Interviewer: The target is a bacterial thioredoxin: MAHAQKVPFQELIKQSDVPILIDFWAPWCGPCRAMAPVLQQIADRYRGQLKVLKINVDDNPAIANHYRIQSIPTLMLFEQGKVVMQQAGAVPYEALAERLKPFLKAAA

The starting binder is a nanobody, numbered sequentially along its chain: DVQLQESGGGLVQAGGSLRLSCAASGSTFSIRVMGWWRQAPGKEREFVARIINGDDILLADSVKGRFTISIDSAENTLALQMNRLKPEDTAVYYCFAMDSRYYWGQGTQVTVSS

Co-folded model of the target and the binder:
């Protein structure tokens, strides 16, 4: 194949064997940029139990509209294609980790 | 807060042109994105166009080549020039703006008759 094929967003979130945390953000949004290190800590802490992905709303307006994003940053946790947790606004690592725990399976 | 006021909607014959305007007022200094969405009866809102920092433009595929988005920074006014209009362009057109929150206008009706 000459080009990498992008997986449609809906297929991506349905096919995951672990929950996917989506960060809806934009480059010009200061609080969104402040969330980057928090999300990296989450990704590192829950490697293998959670995927962390970012959706730039400037480039993906249809996705943002479908999920009725009213402000950024907004975090959404997807499990088997369904939104199971949502957090509007920037949040510290500890608060986010606490909110995620009920949706994560214990590591073996 | 930011207030948005659309104008320029109306009835136009297919093939015609129409220019929409959106004036922003209030706490506008931190706005980075402005644009347009539209909603036909019984459908979800559809993205039309947006502009970032006055120069980074994205248009929906369905309107490329027919619609042009621009902003007058001196007047803080967003414009949508709509050419070669089709009946399928009939909708309420909503202006939007963002700083970290989405702000919406009340909408202006565009009706394109065949």
């Amino acid at each position: 194949m000459a080009h990498a094929q992008k997986v449609p967003f809906q297929e991506l979130i349905k096919q995951s064997d672990v929950p996917i945390l989506i960060d809806f953000w934009a480059p010009w949004c200061g609080p969104c940029r402040a969330m980057a290190p928090v999300l990296q800590q989450i990704a590192d802490r829950y490697r293998g139990q959670l995927k962390v992905l970012k959706i730039n709303v400037d480039d993906n307006p249809a996705i943002a509209n479908h999920y009725r994003i009213q402000s950024i940053p907004t975090l959404m946790l997807f499990e088997q294609g369904k939104v199971v947790m949502q957090q509007a606004g920037a949040v510290p690592y500890e608060a986010l980790a606490e909110r995620l725990k009920p949706f994560l399976k214990a590591a073996a | 807060d930011v207030q948005l006021q659309e104008s320029g909607g109306g009835l136009v014959q297919a093939g015609g042109s129409l220019r929409l305007s959106c004036a922003a007022s209030g706490s506008t200094f931190s706005i980075r994105v402005m644009g347009w969405w539209r909603q036909a009866p019984g459908k979800e809102r559809e993205f039309v166009a947006r502009i970032i920092n006055g120069d980074d433009i994205l248009l929906a595929d369905s309107v490329k080549g027919r619609f042009t988005i621009s902003i007058d920074s001196a007047e803080n006014t967003l414009a949508l020039q709509m050419n070669r209009l089709k009946p399928e362009d009939t909708a309420v057109y909503y202006c939007f703006a963002m700083d970290s929150r989405y702000y919406w206008g009340q909408g202006t009706q565009v009706t394109v008759s065949s």

Which site are we discussing?

Designer: Mainly the target's loop residues Trp28, Cys29, Val57 to Asp59 and Ile69 to Ile72, plus a helical stretch from Pro61 to Asn65 and the amino terminus. All structures and binding changes here are computed predictions, not observations. The starting binder has no reliable pose, so its contacts are unknown.

Interviewer: What would you expect Y102N, in the binder's CDR3, to do to binding?

Designer: Probably weaken it. With a small amide replacing the ring, the pose remains uncertain.

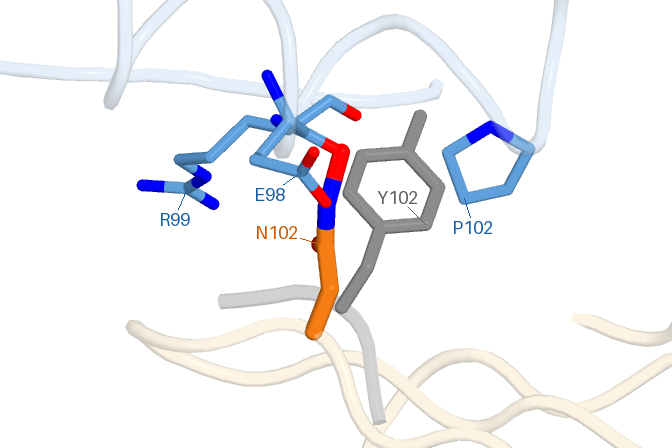
Y102N near target Glu98, Arg99 and Pro102, with the old binder overlaid on the new pose, the old side chain gray, the new orange and target residues blue. Here and below, any dashes link polar atoms that lie close in one sampled model; some don't hold up in repeat predictions, and the text doesn't count them.

Interviewer: Does an acidic replacement there, Y102E, make a better or worse binder?

Designer: A worse one, by prediction, with no dependable contacts to explain why.

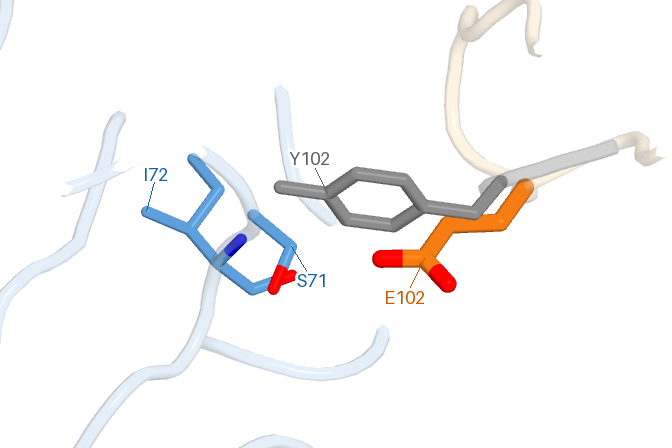
Y102E near target Ser71 and Ile72, with the old binder overlaid.

Interviewer: Should I expect L58V, which shortens a CDR2 side chain, to boost binding?

Designer: No, expect a decline. This variant also lacks a settled pose.

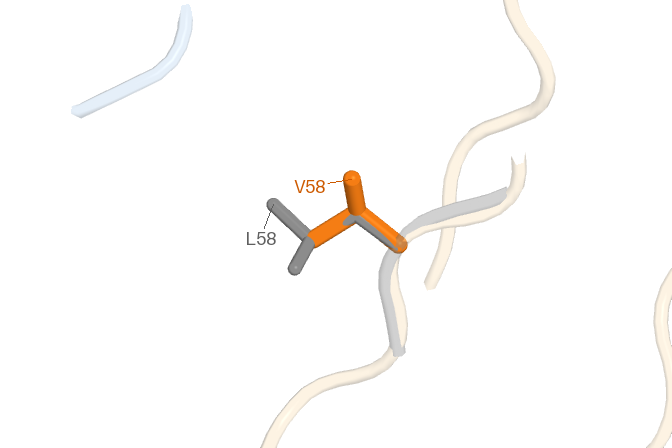
L58V with the old binder overlaid and no target residue close enough to draw.

Interviewer: Is the interaction likely to be reinforced by V33Y, in CDR1?

Designer: No, likely undermined. The larger aromatic side chain brings no trustworthy placement.

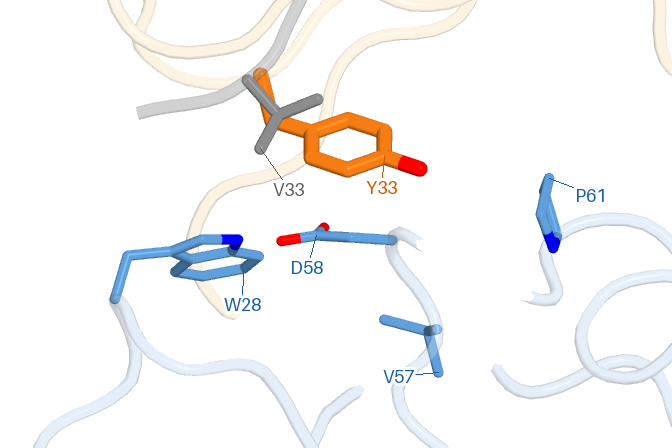
V33Y near target Trp28, Val57, Asp58 and Pro61.

Interviewer: What should a positive charge in CDR3, Y102R, do to binding?

Designer: Probably weaken it. Neither charge at this position resolves the pose.

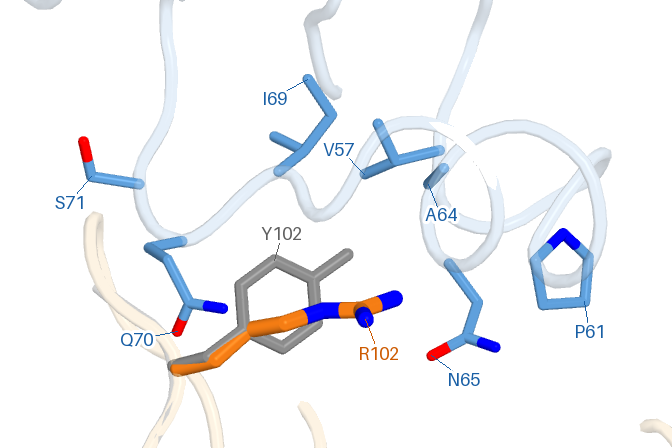
Y102R near target Val57, Pro61, Asn65 and Gln70.

Interviewer: Y102W keeps an aromatic side chain but enlarges it. Better or worse?

Designer: Predicted to be worse, and the binding geometry is still unclear.

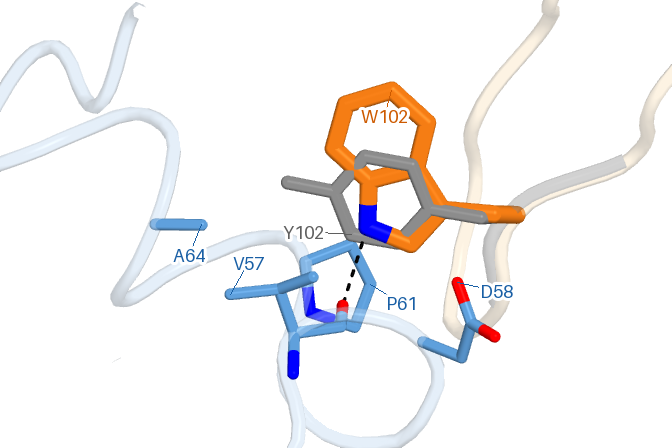
Y102W near target Val57, Asp58, Pro61 and Ala64, with the old binder overlaid.

Interviewer: Would a branched hydrophobic replacement, Y102I, boost binding?

Designer: No, expect a decline, again without a credible pose. The starting sequence remains the running best.

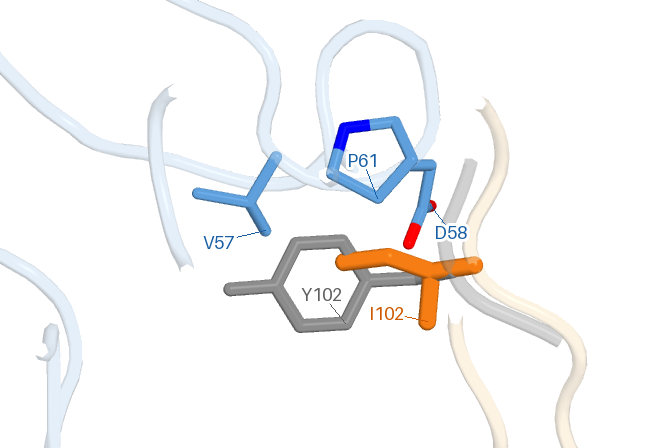
Y102I near target Val57, Asp58 and Pro61, with the old binder overlaid.

Interviewer: Is R32K, exchanging one basic residue for another in CDR1, likely to reinforce the interaction?

Designer: Yes, likely reinforced, and it becomes the running best. A credible pose appears, with Lys32 against the target's Trp28. Lysine's slimmer tip may fit beside that ring more easily than arginine's broad guanidinium.

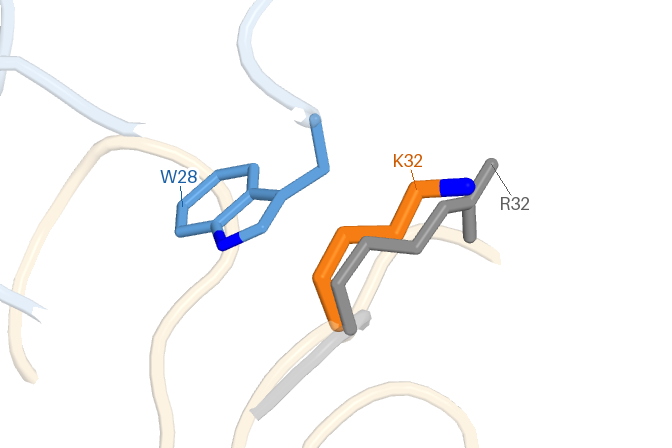
R32K beside target Trp28.

Interviewer: In that pose, binder Tyr102 lies against target Ile69 and Gln70, with a backbone-to-backbone hydrogen bond to Gln70. What would Y102F do?

Designer: Probably weaken binding greatly, and the pose becomes unreliable. Only the hydroxyl is removed, which suggests it matters, though a bond between backbones does not explain why.

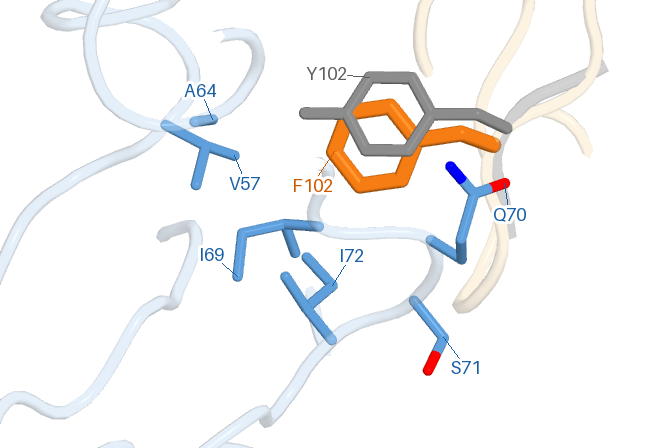
Y102F near target Ile69, Gln70, Ser71 and Ile72.

Interviewer: Binder Arg50, in CDR2, rests on target Asp58, hydrogen bonds to its backbone and forms a salt bridge with Asp59. Is R50S better or worse?

Designer: Far worse in the model, with no convincing pose. Serine is short and neutral, so it presumably cannot engage this acidic pair.

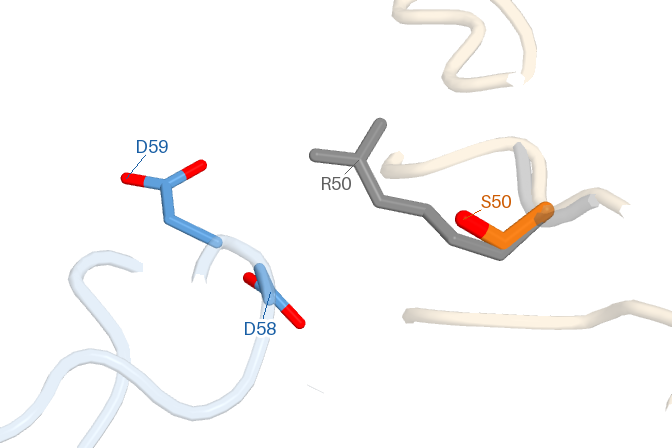
R50S overlaid on the earlier pose, near target Asp58 and Asp59.

Interviewer: With Lys32 present and Tyr102 lying along target Ile69 and Gln70, should I expect Y102W to boost binding?

Designer: No, expect a steep decline and an unsettled pose. Since phenylalanine also fares badly, aromatic character alone seems insufficient here.

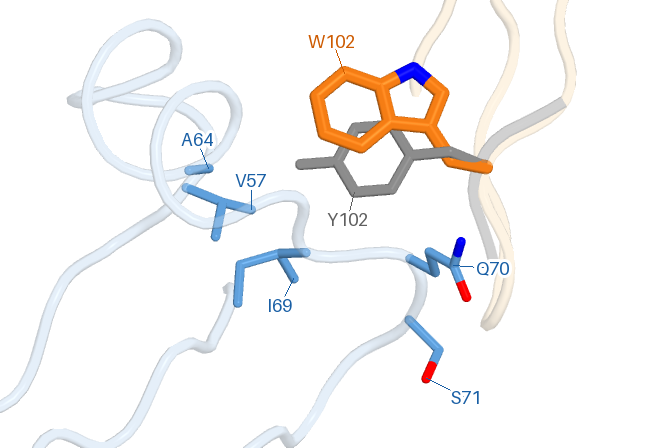
Y102W overlaid on the earlier pose, near target Ile69, Gln70 and Ser71.

Interviewer: Binder Met98, in CDR3, nestles against target Trp28, Val57 and Ile72. Is M98W likely to reinforce the interaction?

Designer: No, likely undermined severely, leaving no dependable pose. Flexible methionine can adapt to this hydrophobic patch, whereas a rigid indole may crowd it.

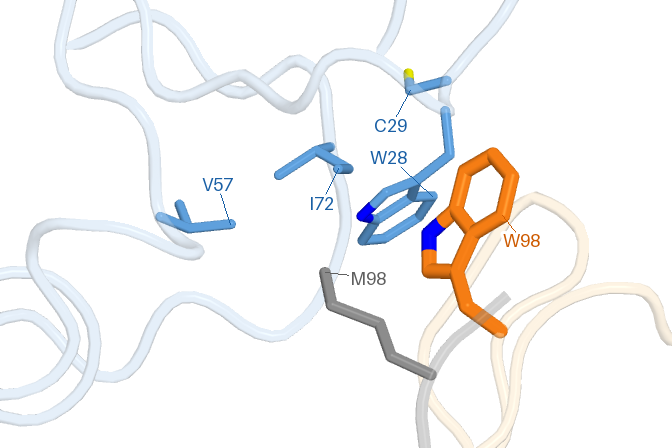
M98W near target Trp28, Cys29, Val57 and Ile72.

Interviewer: Next along CDR3, Asp99 only grazes target Trp28. What do you expect from D99L?

Designer: Probably weaker binding, and the pose becomes doubtful. So faint a contact does not explain this, though aspartate might help shape the loop.

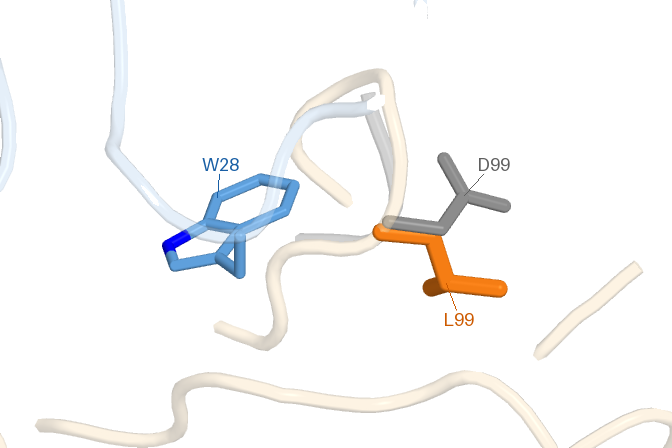
D99L near target Trp28.

Interviewer: Binder Leu58 just brushes target Asp58. Does L58M give a better or worse binder?

Designer: A better one, by prediction, and the new running best. Met58 settles against target Pro61, while binder Arg101 gains contact with target Ser71. The longer, unbranched side chain plausibly reaches the proline's nonpolar ring more easily.

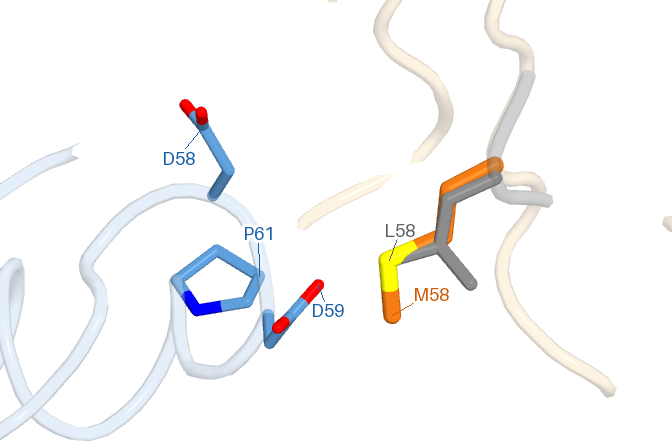
L58M near target Asp58, Asp59 and Pro61.

Interviewer: The backbone of binder Ser100, in CDR3, hydrogen bonds to that of target Ile72. Should S100T boost binding?

Designer: Yes, a boost is likely, and this variant becomes the running best. The same bond persists, so the contacts do not explain the gain. Threonine's branching may favor an extended backbone suited to this pairing.

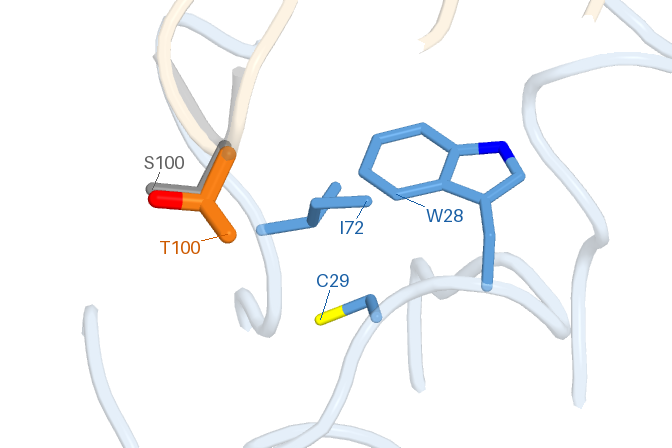
S100T near target Trp28, Cys29 and Ile72.

Interviewer: Lys32 leans on target Trp28. Is reverting it, K32R, likely to reinforce the interaction now?

Designer: No, likely undermined. Arginine also lies against Trp28, so any difference in fit is subtle, but lysine is preferred in both backgrounds.

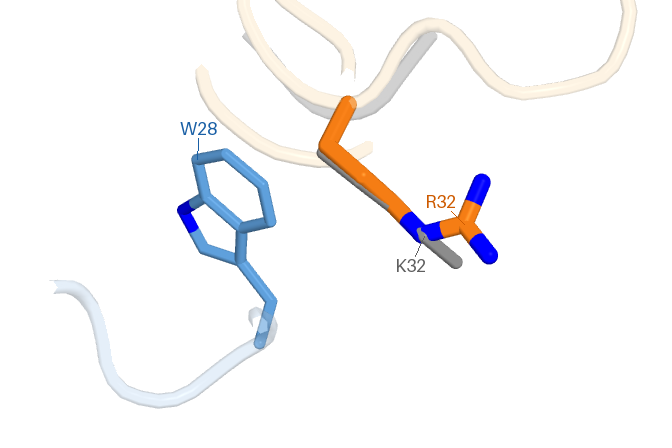
K32R beside target Trp28.

Interviewer: Thr100 holds the backbone bond to target Ile72. What would T100P do to binding?

Designer: Probably weaken it sharply. Proline keeps that bond and adds contact with target Trp28, so more contact need not help. Its ring restricts the backbone and removes an amide hydrogen, which may strain CDR3.

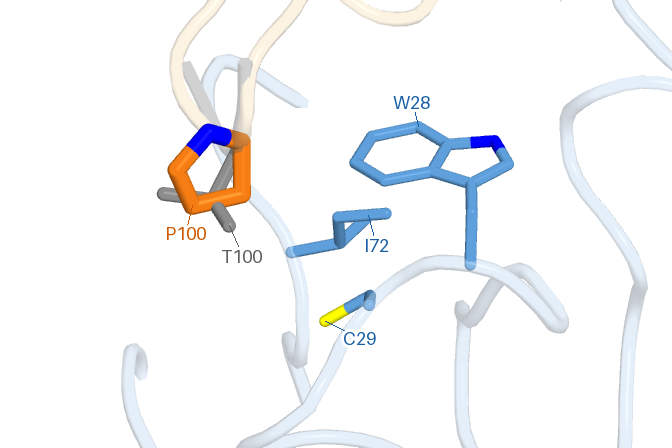
T100P near target Trp28, Cys29 and Ile72.

Interviewer: In the running best, CDR3's Arg101 only skims target Gln70 and Ser71. Is R101K better or worse?

Designer: Neither; predicted binding stays comparable, and Arg101 is retained. Lysine rests against Ser71, but this peripheral position seems to accept either basic residue.

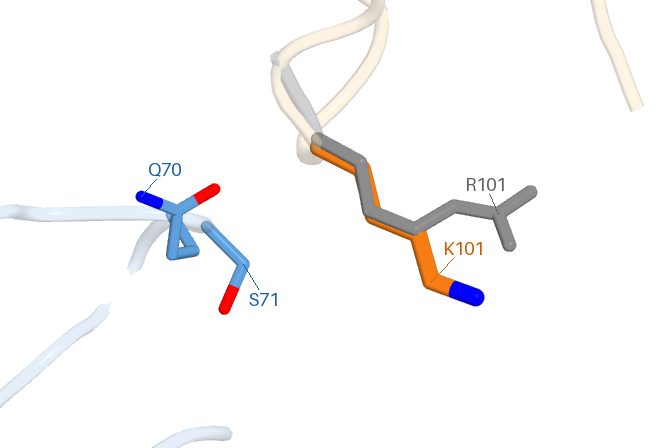
R101K near target Gln70 and Ser71.

Interviewer: Arg50 bonds to the backbone of target Asp58 and pairs with the charge of Asp59. Should I expect R50K to boost binding?

Designer: No, expect a large decline. Lysine keeps the hydrogen bond and presses against Asp58, but the salt bridge shifts from Asp59 to Asp58, and binder Met58 loses target Pro61. Arginine's reach and forked tip probably let it hold Asp58's backbone and Asp59 together, which charge alone cannot do.

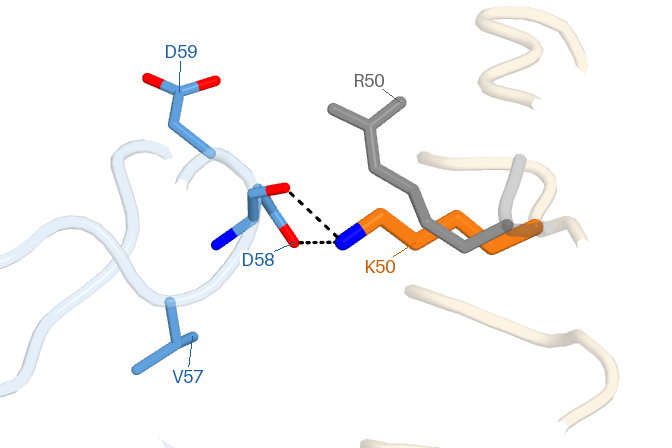
R50K near target Val57, Asp58 and Asp59.

Interviewer: Which design is best overall?

Designer: The one carrying R32K/L58M/S100T. It is predicted to bind far better than the start, with moderate confidence in its interface: DVQLQESGGGLVQAGGSLRLSCAASGSTFSIKVMGWWRQAPGKEREFVARIINGDDIMLADSVKGRFTISIDSAENTLALQMNRLKPEDTAVYYCFAMDTRYYWGQGTQVTVSS

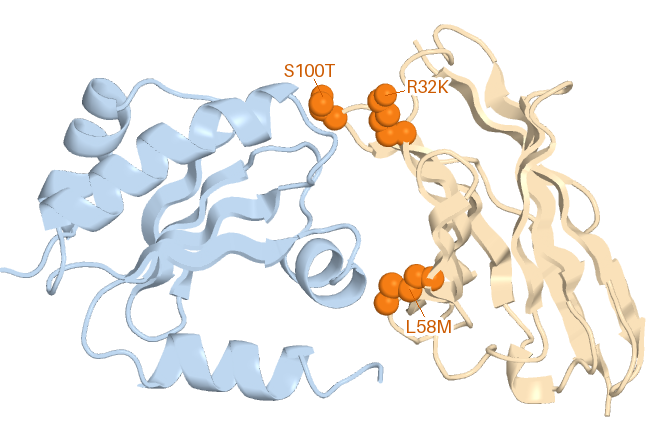
The final complex, with the target pale blue, the binder pale orange and the changed side chains as orange spheres.

Interviewer: What does this target want from a binder?

Designer: The predictions favor covering its Trp28 with the binder's Lys32, Val33 and a flexible, hydrophobic Met98, which also reaches Ile72. They favor backbone pairing from binder Thr100 to target Ile72, and from Tyr102 to Gln70. The target's acidic Asp58 and Asp59 suit arginine at binder position 50, with Ile52 alongside, and its Pro61 suits a long nonpolar Met58.

The binder's framework contributes too, although no variant probes it: Trp37 and Phe47 meet target Pro61, Trp37 and Arg45 meet Asn65, and Asp61 bonds to the backbone of Met1.

On the binder, position 101 takes lysine or arginine. The predictions argue against bulky aromatics at 33 or 98, valine at 58, leucine at 99 and proline at 100. They also favor keeping Arg50 and Tyr102, where even the closest chemical relatives bring large expected losses.